Side-chain changes in a minibinder against a Moraxella exonuclease domain-containing protein

The target is an exonuclease domain-containing protein from Moraxella, or possibly one domain of it: MNISAHALILDTETTGTKDPHVTEIAWLEIDTLLMPTGQHFNARFNPQKPIKYGASKVTGIYDEDVAECPPHTSFVMPQITYLIGHHISYDLSVLKNAGVDISNIKPICTCILARKFFGELPKFGLGALLTHFYPDDKQTYEMHAHGAYFDVLFTHKVLMALNERIEADDFETLFLNCLPKTMPFGKHKGKEFKDIPPDYKRWLARQDIDIALKMALEC

The starting design is a minibinder of 66 residues: MERLRLVELSITTQGRRLRRRARVPEGAEILGSPIRSFRRREFYLPVILPDGRPVYVRVLTEREMR

This is the structural model for those sequences.
Amino acid sequence: MNISAHALILDTETTGTKDPHVTEIAWLEIDTLLMPTGQHFNARFNPQKPIKYGASKVTGIYDEDVAECPPHTSFVMPQITYLIGHHISYDLSVLKNAGVDISNIKPICTCILARKFFGELPKFGLGALLTHFYPDDKQTYEMHAHGAYFDVLFTHKVLMALNERIEADDFETLFLNCLPKTMPFGKHKGKEFKDIPPDYKRWLARQDIDIALKMALEC
Amino acid sequence: MERLRLVELSITTQGRRLRRRARVPEGAEILGSPIRSFRRREFYLPVILPDGRPVYVRVLTEREMR
């Protein structure tokens, strides 16, 4: 597997927002031109905890549908550097709960990219972005949304549209554009990271914080 | 042994309408409008295969349609 040349677009369905365990994982591998390589994955998992009713209603996945699936801890994450998704930090936390080492995965969030480069838009949900860029896809989204593999393909379409304006030549550029530029909270809120005392940054980097913030502190 | 059907497409971009074709597996459902790869100068049509998998099919270029 060529780790440095490719990325995965990934989506998960889960038991709910509190301590989420995965019920479905899908991913699509793309090359540096953002085109599918042909490698893909879609499977359901036993989350080994009850699925909340609200989650089942959204995903259409109930406890009985996954009772005989492999446990969520059996998922094998491909060896990759870049992981792409809409609100990908959530999916990274879900993968961590499944036993995946996420410490070296560089997140690329299509929601963050959309907010940064298309800040004039009124909404940044996946469906809103998809139908903004592809108005004829509204019914397709409504029909297939919240299926993991379909959401991966919708995310891919949004990424392609975003990059028409971003014009990034590699995944590293997309990743760097997803990093916070300033401290989002606390004593140094609003400061650029270069203006924050190094000892404060080292202390914060050791805390249980969002991975993109952790990586921004270490730059 | 996958049979292909030829699909006619009308792609509107920047106030212009392009007419293109794609070779789509028989039984596949077209899953929305084509995407454009600005670097490759190509369009890709999302489809759902008979087994339920969504995949991308390359839209033929003007040269390929000659």

The site is made mostly of helices and loops. It offers nonpolar surface at target residues L33, M35, F150, L153 and M160, along with charged groups at D137, K157, E164 and D169. The binder meets it with a loop that includes its residues 31 to 40, and with two strands. All structures and binding effects described here are computed predictions, not laboratory measurements. Each design makes one mutation in the parent sequence, meaning the best design up to that point.

The first design carries R40N. In the parent sequence, this loop arginine lies against target residues L33 and M35. Predicted binding is essentially unchanged, and the mutation is not kept. The shorter asparagine makes no lasting contact with the target, which suggests that the arginine's packing contributes little.

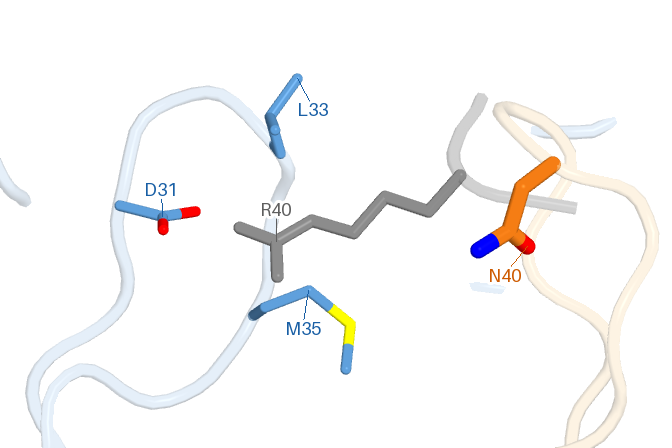
R40N near target residues D31, L33 and M35, with the old side chain in gray, the new one in orange and the target's residues in blue. Dashes in these pictures mark polar contacts in a single prediction; some don't hold up in repeat predictions, and the text doesn't count them.

I35E puts an acid in place of a loop isoleucine that nestles among Y134, K157 and M160 of the target. Predicted binding is reduced, so isoleucine stays. No reliable arrangement of the complex emerges from which to read new contacts. A likely explanation is that a carboxylate is costly to bury here, even with a lysine nearby.

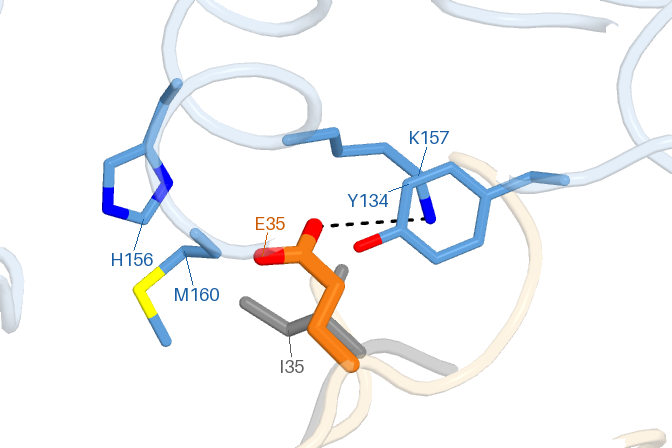
I35E with target residues Y134, H156, K157 and M160.

S33K alters a loop serine that hydrogen bonds to target D137 and also takes part in backbone hydrogen bonds with D137 and K157. The design comes out far behind in the prediction and is dropped. Its placement on the target is uncertain. Although lysine might seem a good partner for aspartate, it is probably too long to fit where serine makes these close bonds.

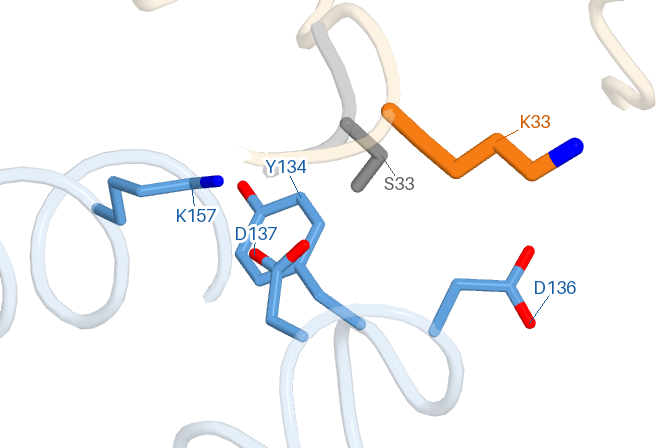
S33K with target residues Y134, D136, D137 and K157.

G32Y adds a ring at the neighboring glycine, which only grazes target residues D137, T140 and K157. The mutation is predicted to be harmful, and glycine is retained. Again the bound geometry is unresolved. There may be no room for tyrosine, or the loop may need a backbone shape that glycine adopts more easily.

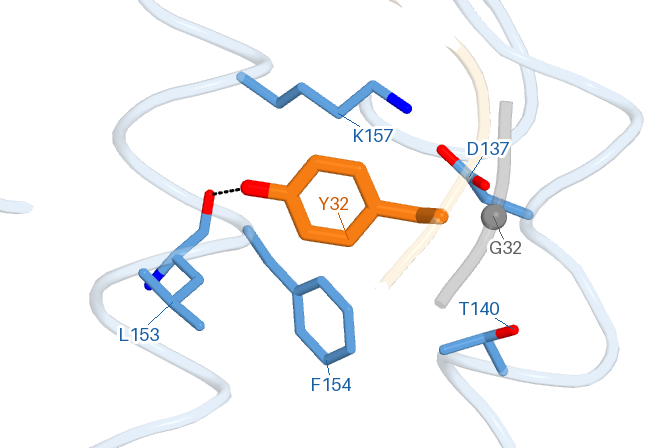
G32Y with target residues D137, T140, L153, F154 and K157.

On the binder's third strand, I48V trims a side chain that rests on target F150. Predicted binding is about the same, and the parent sequence stands. Valine only brushes the target's Y149 and F150, so close packing at this position appears to be dispensable.

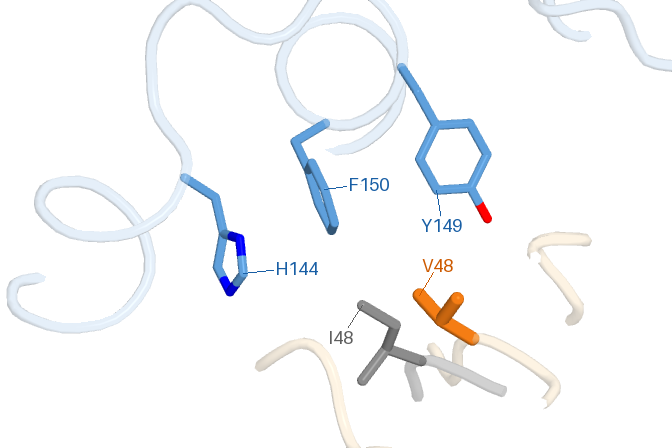
I48V with target residues H144, Y149 and F150.

R39H replaces a loop arginine that touches target L33 and forms a salt bridge with target D169. The change is predicted to be harmless, but it offers no advantage and is not adopted. Histidine keeps the contact with L33 and gives up the one with D169. The salt bridge may be worth little, as is common where water competes for both charges.

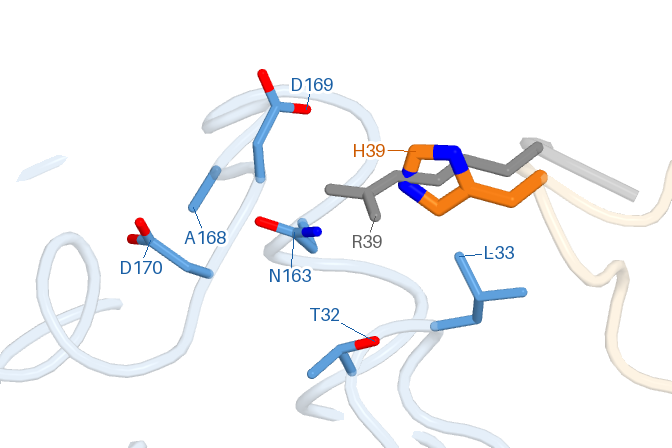
R39H among target residues including L33, N163 and D169.

M65R changes a loop methionine near the binder's C terminus that has no consistent contact with the target. Predicted binding is improved, and this design becomes the parent sequence. The arginine does not engage the target either, although binder I35 now touches target M35. The contacts at the mutated position do not explain the gain.

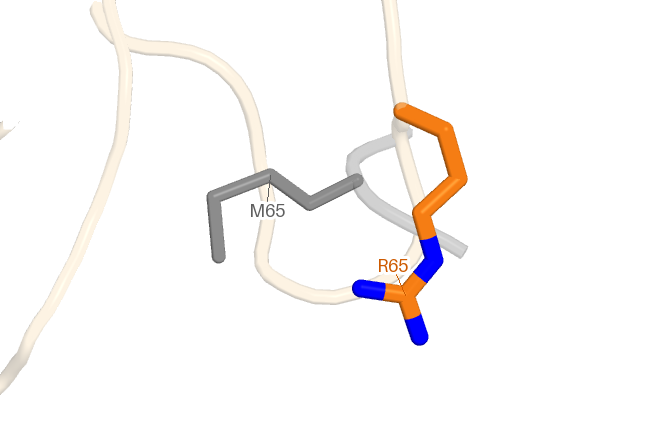
M65R, with the old binder laid onto the new pose and no target residue close enough to draw.

S37H enlarges a loop serine that only just reaches target M160. The design is predicted to bind much more tightly, and S37H joins M65R in the parent sequence. Histidine lies against the target's M35 and M160 and hydrogen bonds to the backbone of its L33. Elsewhere, binder L31 gains contact with target F154 and a backbone hydrogen bond with target K157, binder F38 reaches target L33, and binder I35 lets go of target M35. The ring probably suits this spot because it offers both a flat face to the methionines and a polar nitrogen to the backbone.

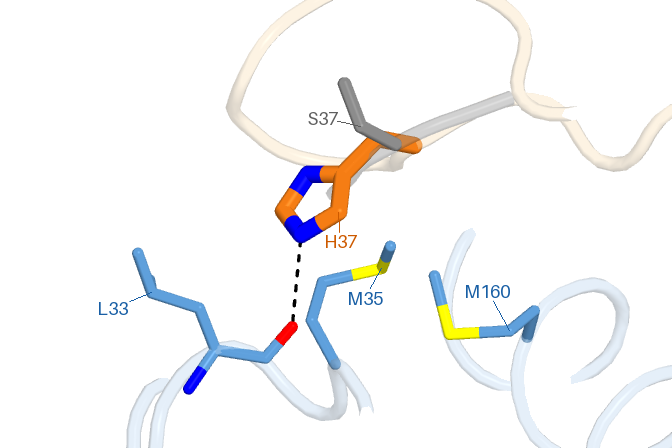
S37H with target residues L33, M35 and M160.

R36Y exchanges the adjacent arginine, which lies along target E164 and forms a salt bridge with it. Predicted binding is roughly unchanged, and arginine remains. Tyrosine still leans on E164, while binder F38 trades target L33 and L34 for E167. The charge pairing itself therefore seems to be optional.

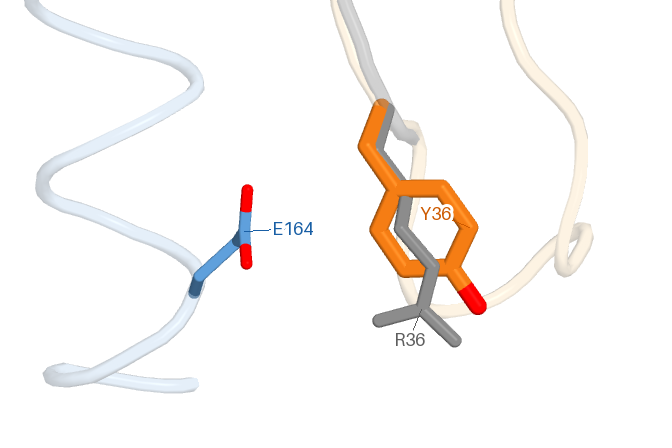
R36Y beside target residue E164.

I35N substitutes a polar side chain of similar size for the isoleucine that sits against target Y134, K157 and M160. Predicted binding is greatly reduced, and the design is set aside. Asparagine touches the same residues and even hydrogen bonds to Y134 and K157. However, binder E29 loses a hydrogen bond to target H144, and binder L31 parts from target T140 and F154. The new bonds probably fail to repay the cost of stripping water from the amide, which agrees with the result for glutamate.

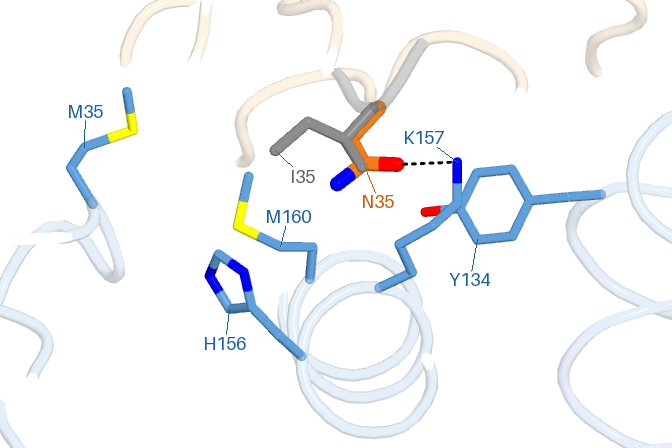
I35N with target residues M35, Y134, H156, K157 and M160.

R53F falls on the binder's fourth strand, where arginine rests against target H40. The mutation is predicted to be very harmful and is not kept. Phenylalanine retains H40 and adds target Y149, and binder Y56 picks up target L153. Meanwhile binder E29 loses its bond to target H144, and binder L31 loses both target F154 and its backbone bond with target K157. One reading is that the new packing on the strand draws the loop out of position.

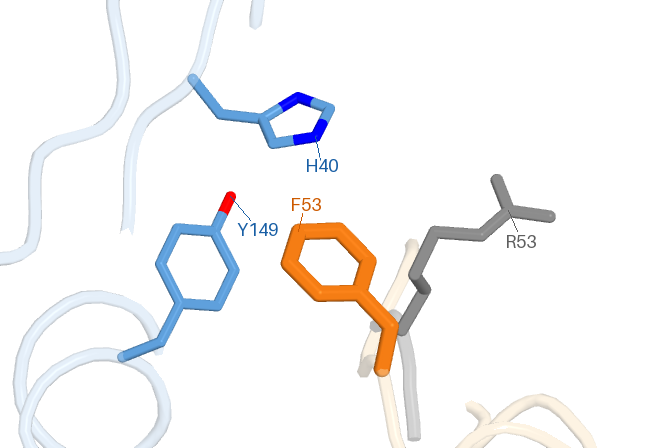
R53F with target residues H40 and Y149, and the old binder laid onto the new pose.

I35V removes one carbon from the isoleucine that contacts target Y134, K157 and M160. The design comes out about level in the prediction, so the parent sequence is retained. Valine preserves all of these contacts. Taken with the glutamate and asparagine results, this suggests that nonpolar character matters more here than exact size.

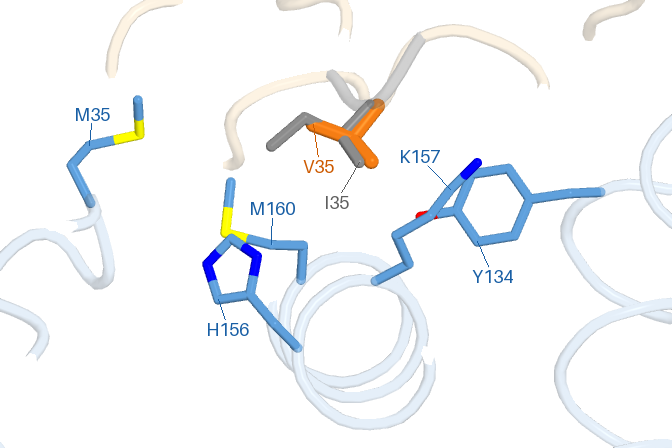
I35V with target residues M35, Y134, H156, K157 and M160.

H37D replaces the histidine that touches target M35 and M160 and bonds to the backbone of target L33. This design is predicted to bind much more weakly, and histidine stays. Aspartate hardly reaches the methionines, the hydrogen bond is gone, and binder F38 comes away from target L33 and L34. Like serine, aspartate seems too small for the space, and its charge is probably a poor match for the methionines.

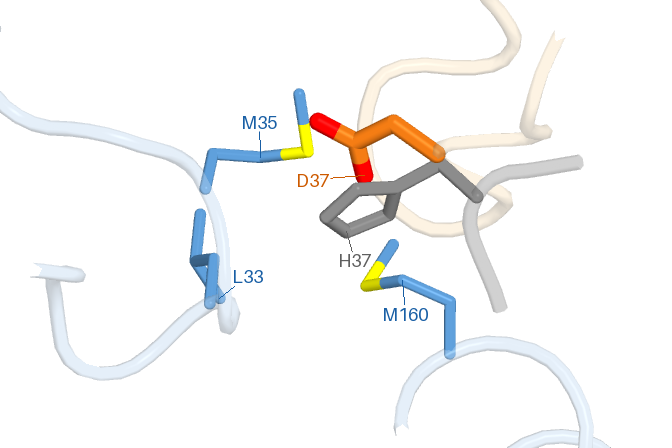
H37D with target residues L33, M35 and M160.

R36F puts a purely nonpolar ring in place of the arginine paired with target E164. It comes out behind in the prediction and is discarded. Phenylalanine only skims the target's M160 and E164. Binder L31 loses target T140 and its backbone bond with target K157, while binder F38 shifts from target L33 to E167. Since tyrosine is tolerated, the missing salt bridge is unlikely to be the whole cause, and a polar group on the side chain may be what counts.

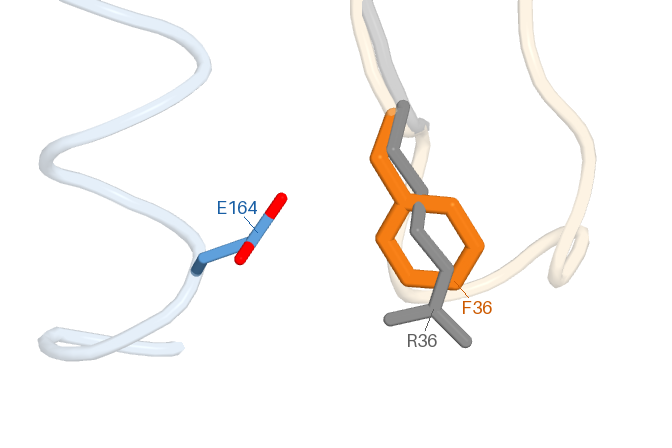
R36F beside target residue E164.

I11W places a large ring on the binder's first strand, where isoleucine makes no persistent contact with the target. The design comes out ahead in the prediction, and the mutation is kept. Tryptophan itself only grazes target D136, but its binder neighbor T12 now lies against target P135 and forms a backbone hydrogen bond with D136. The benefit may thus be indirect, arising from a small shift in how the strand sits.

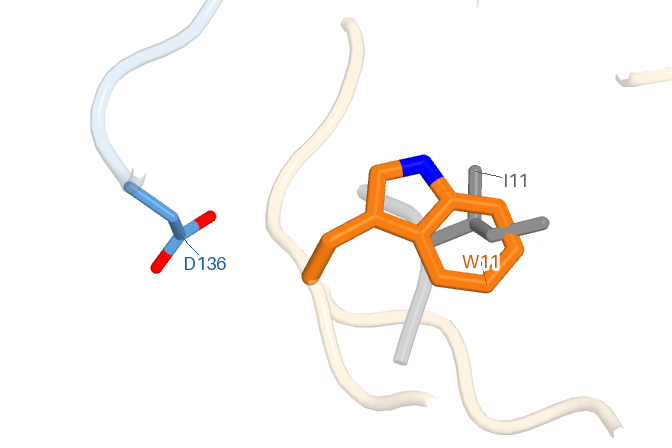
I11W beside target residue D136.

The best design overall combines I11W, S37H and M65R, and is predicted to bind much more tightly than the starting design, with a confidently modelled interface: MERLRLVELSWTTQGRRLRRRARVPEGAEILGSPIRHFRRREFYLPVILPDGRPVYVRVLTERERR

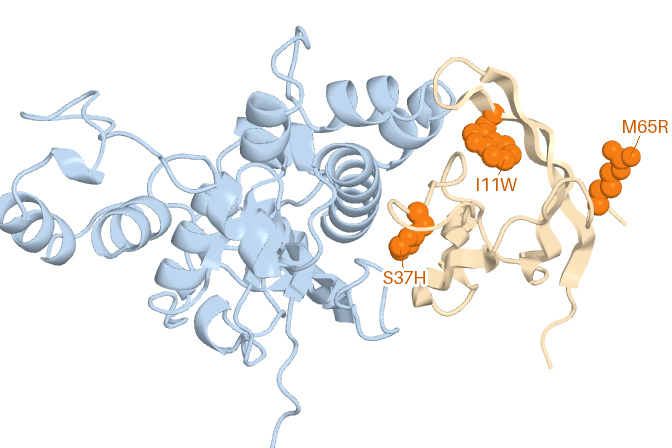
The whole final complex, with the target in pale blue, the binder in pale orange and the side chains that differ from the start as orange spheres.

For this target, the predictions favor an interface carried by a closely fitted binder loop. They prefer glycine at position 32, serine at 33 for hydrogen bonding with target D137 and K157, and a branched nonpolar residue, isoleucine or valine, at 35. At binder position 37 they favor histidine, which reaches both target methionines, M35 and M160, and the backbone of target L33. Arginine or tyrosine serves at binder position 36. Beyond this loop, tryptophan at 11 and arginine at 65 are predicted to be helpful despite little or no direct contact, while positions 39, 40 and 48 tolerate the smaller side chains tried.

The changes to avoid, according to the predictions, are bulky residues at binder positions 32 and 33, polar or acidic ones at 35, short ones at 37, and phenylalanine at 36 or 53. A new local contact also deserves caution when it comes with a loosening of binder E29 and L31 from the target's helical surface around H144, F154 and K157.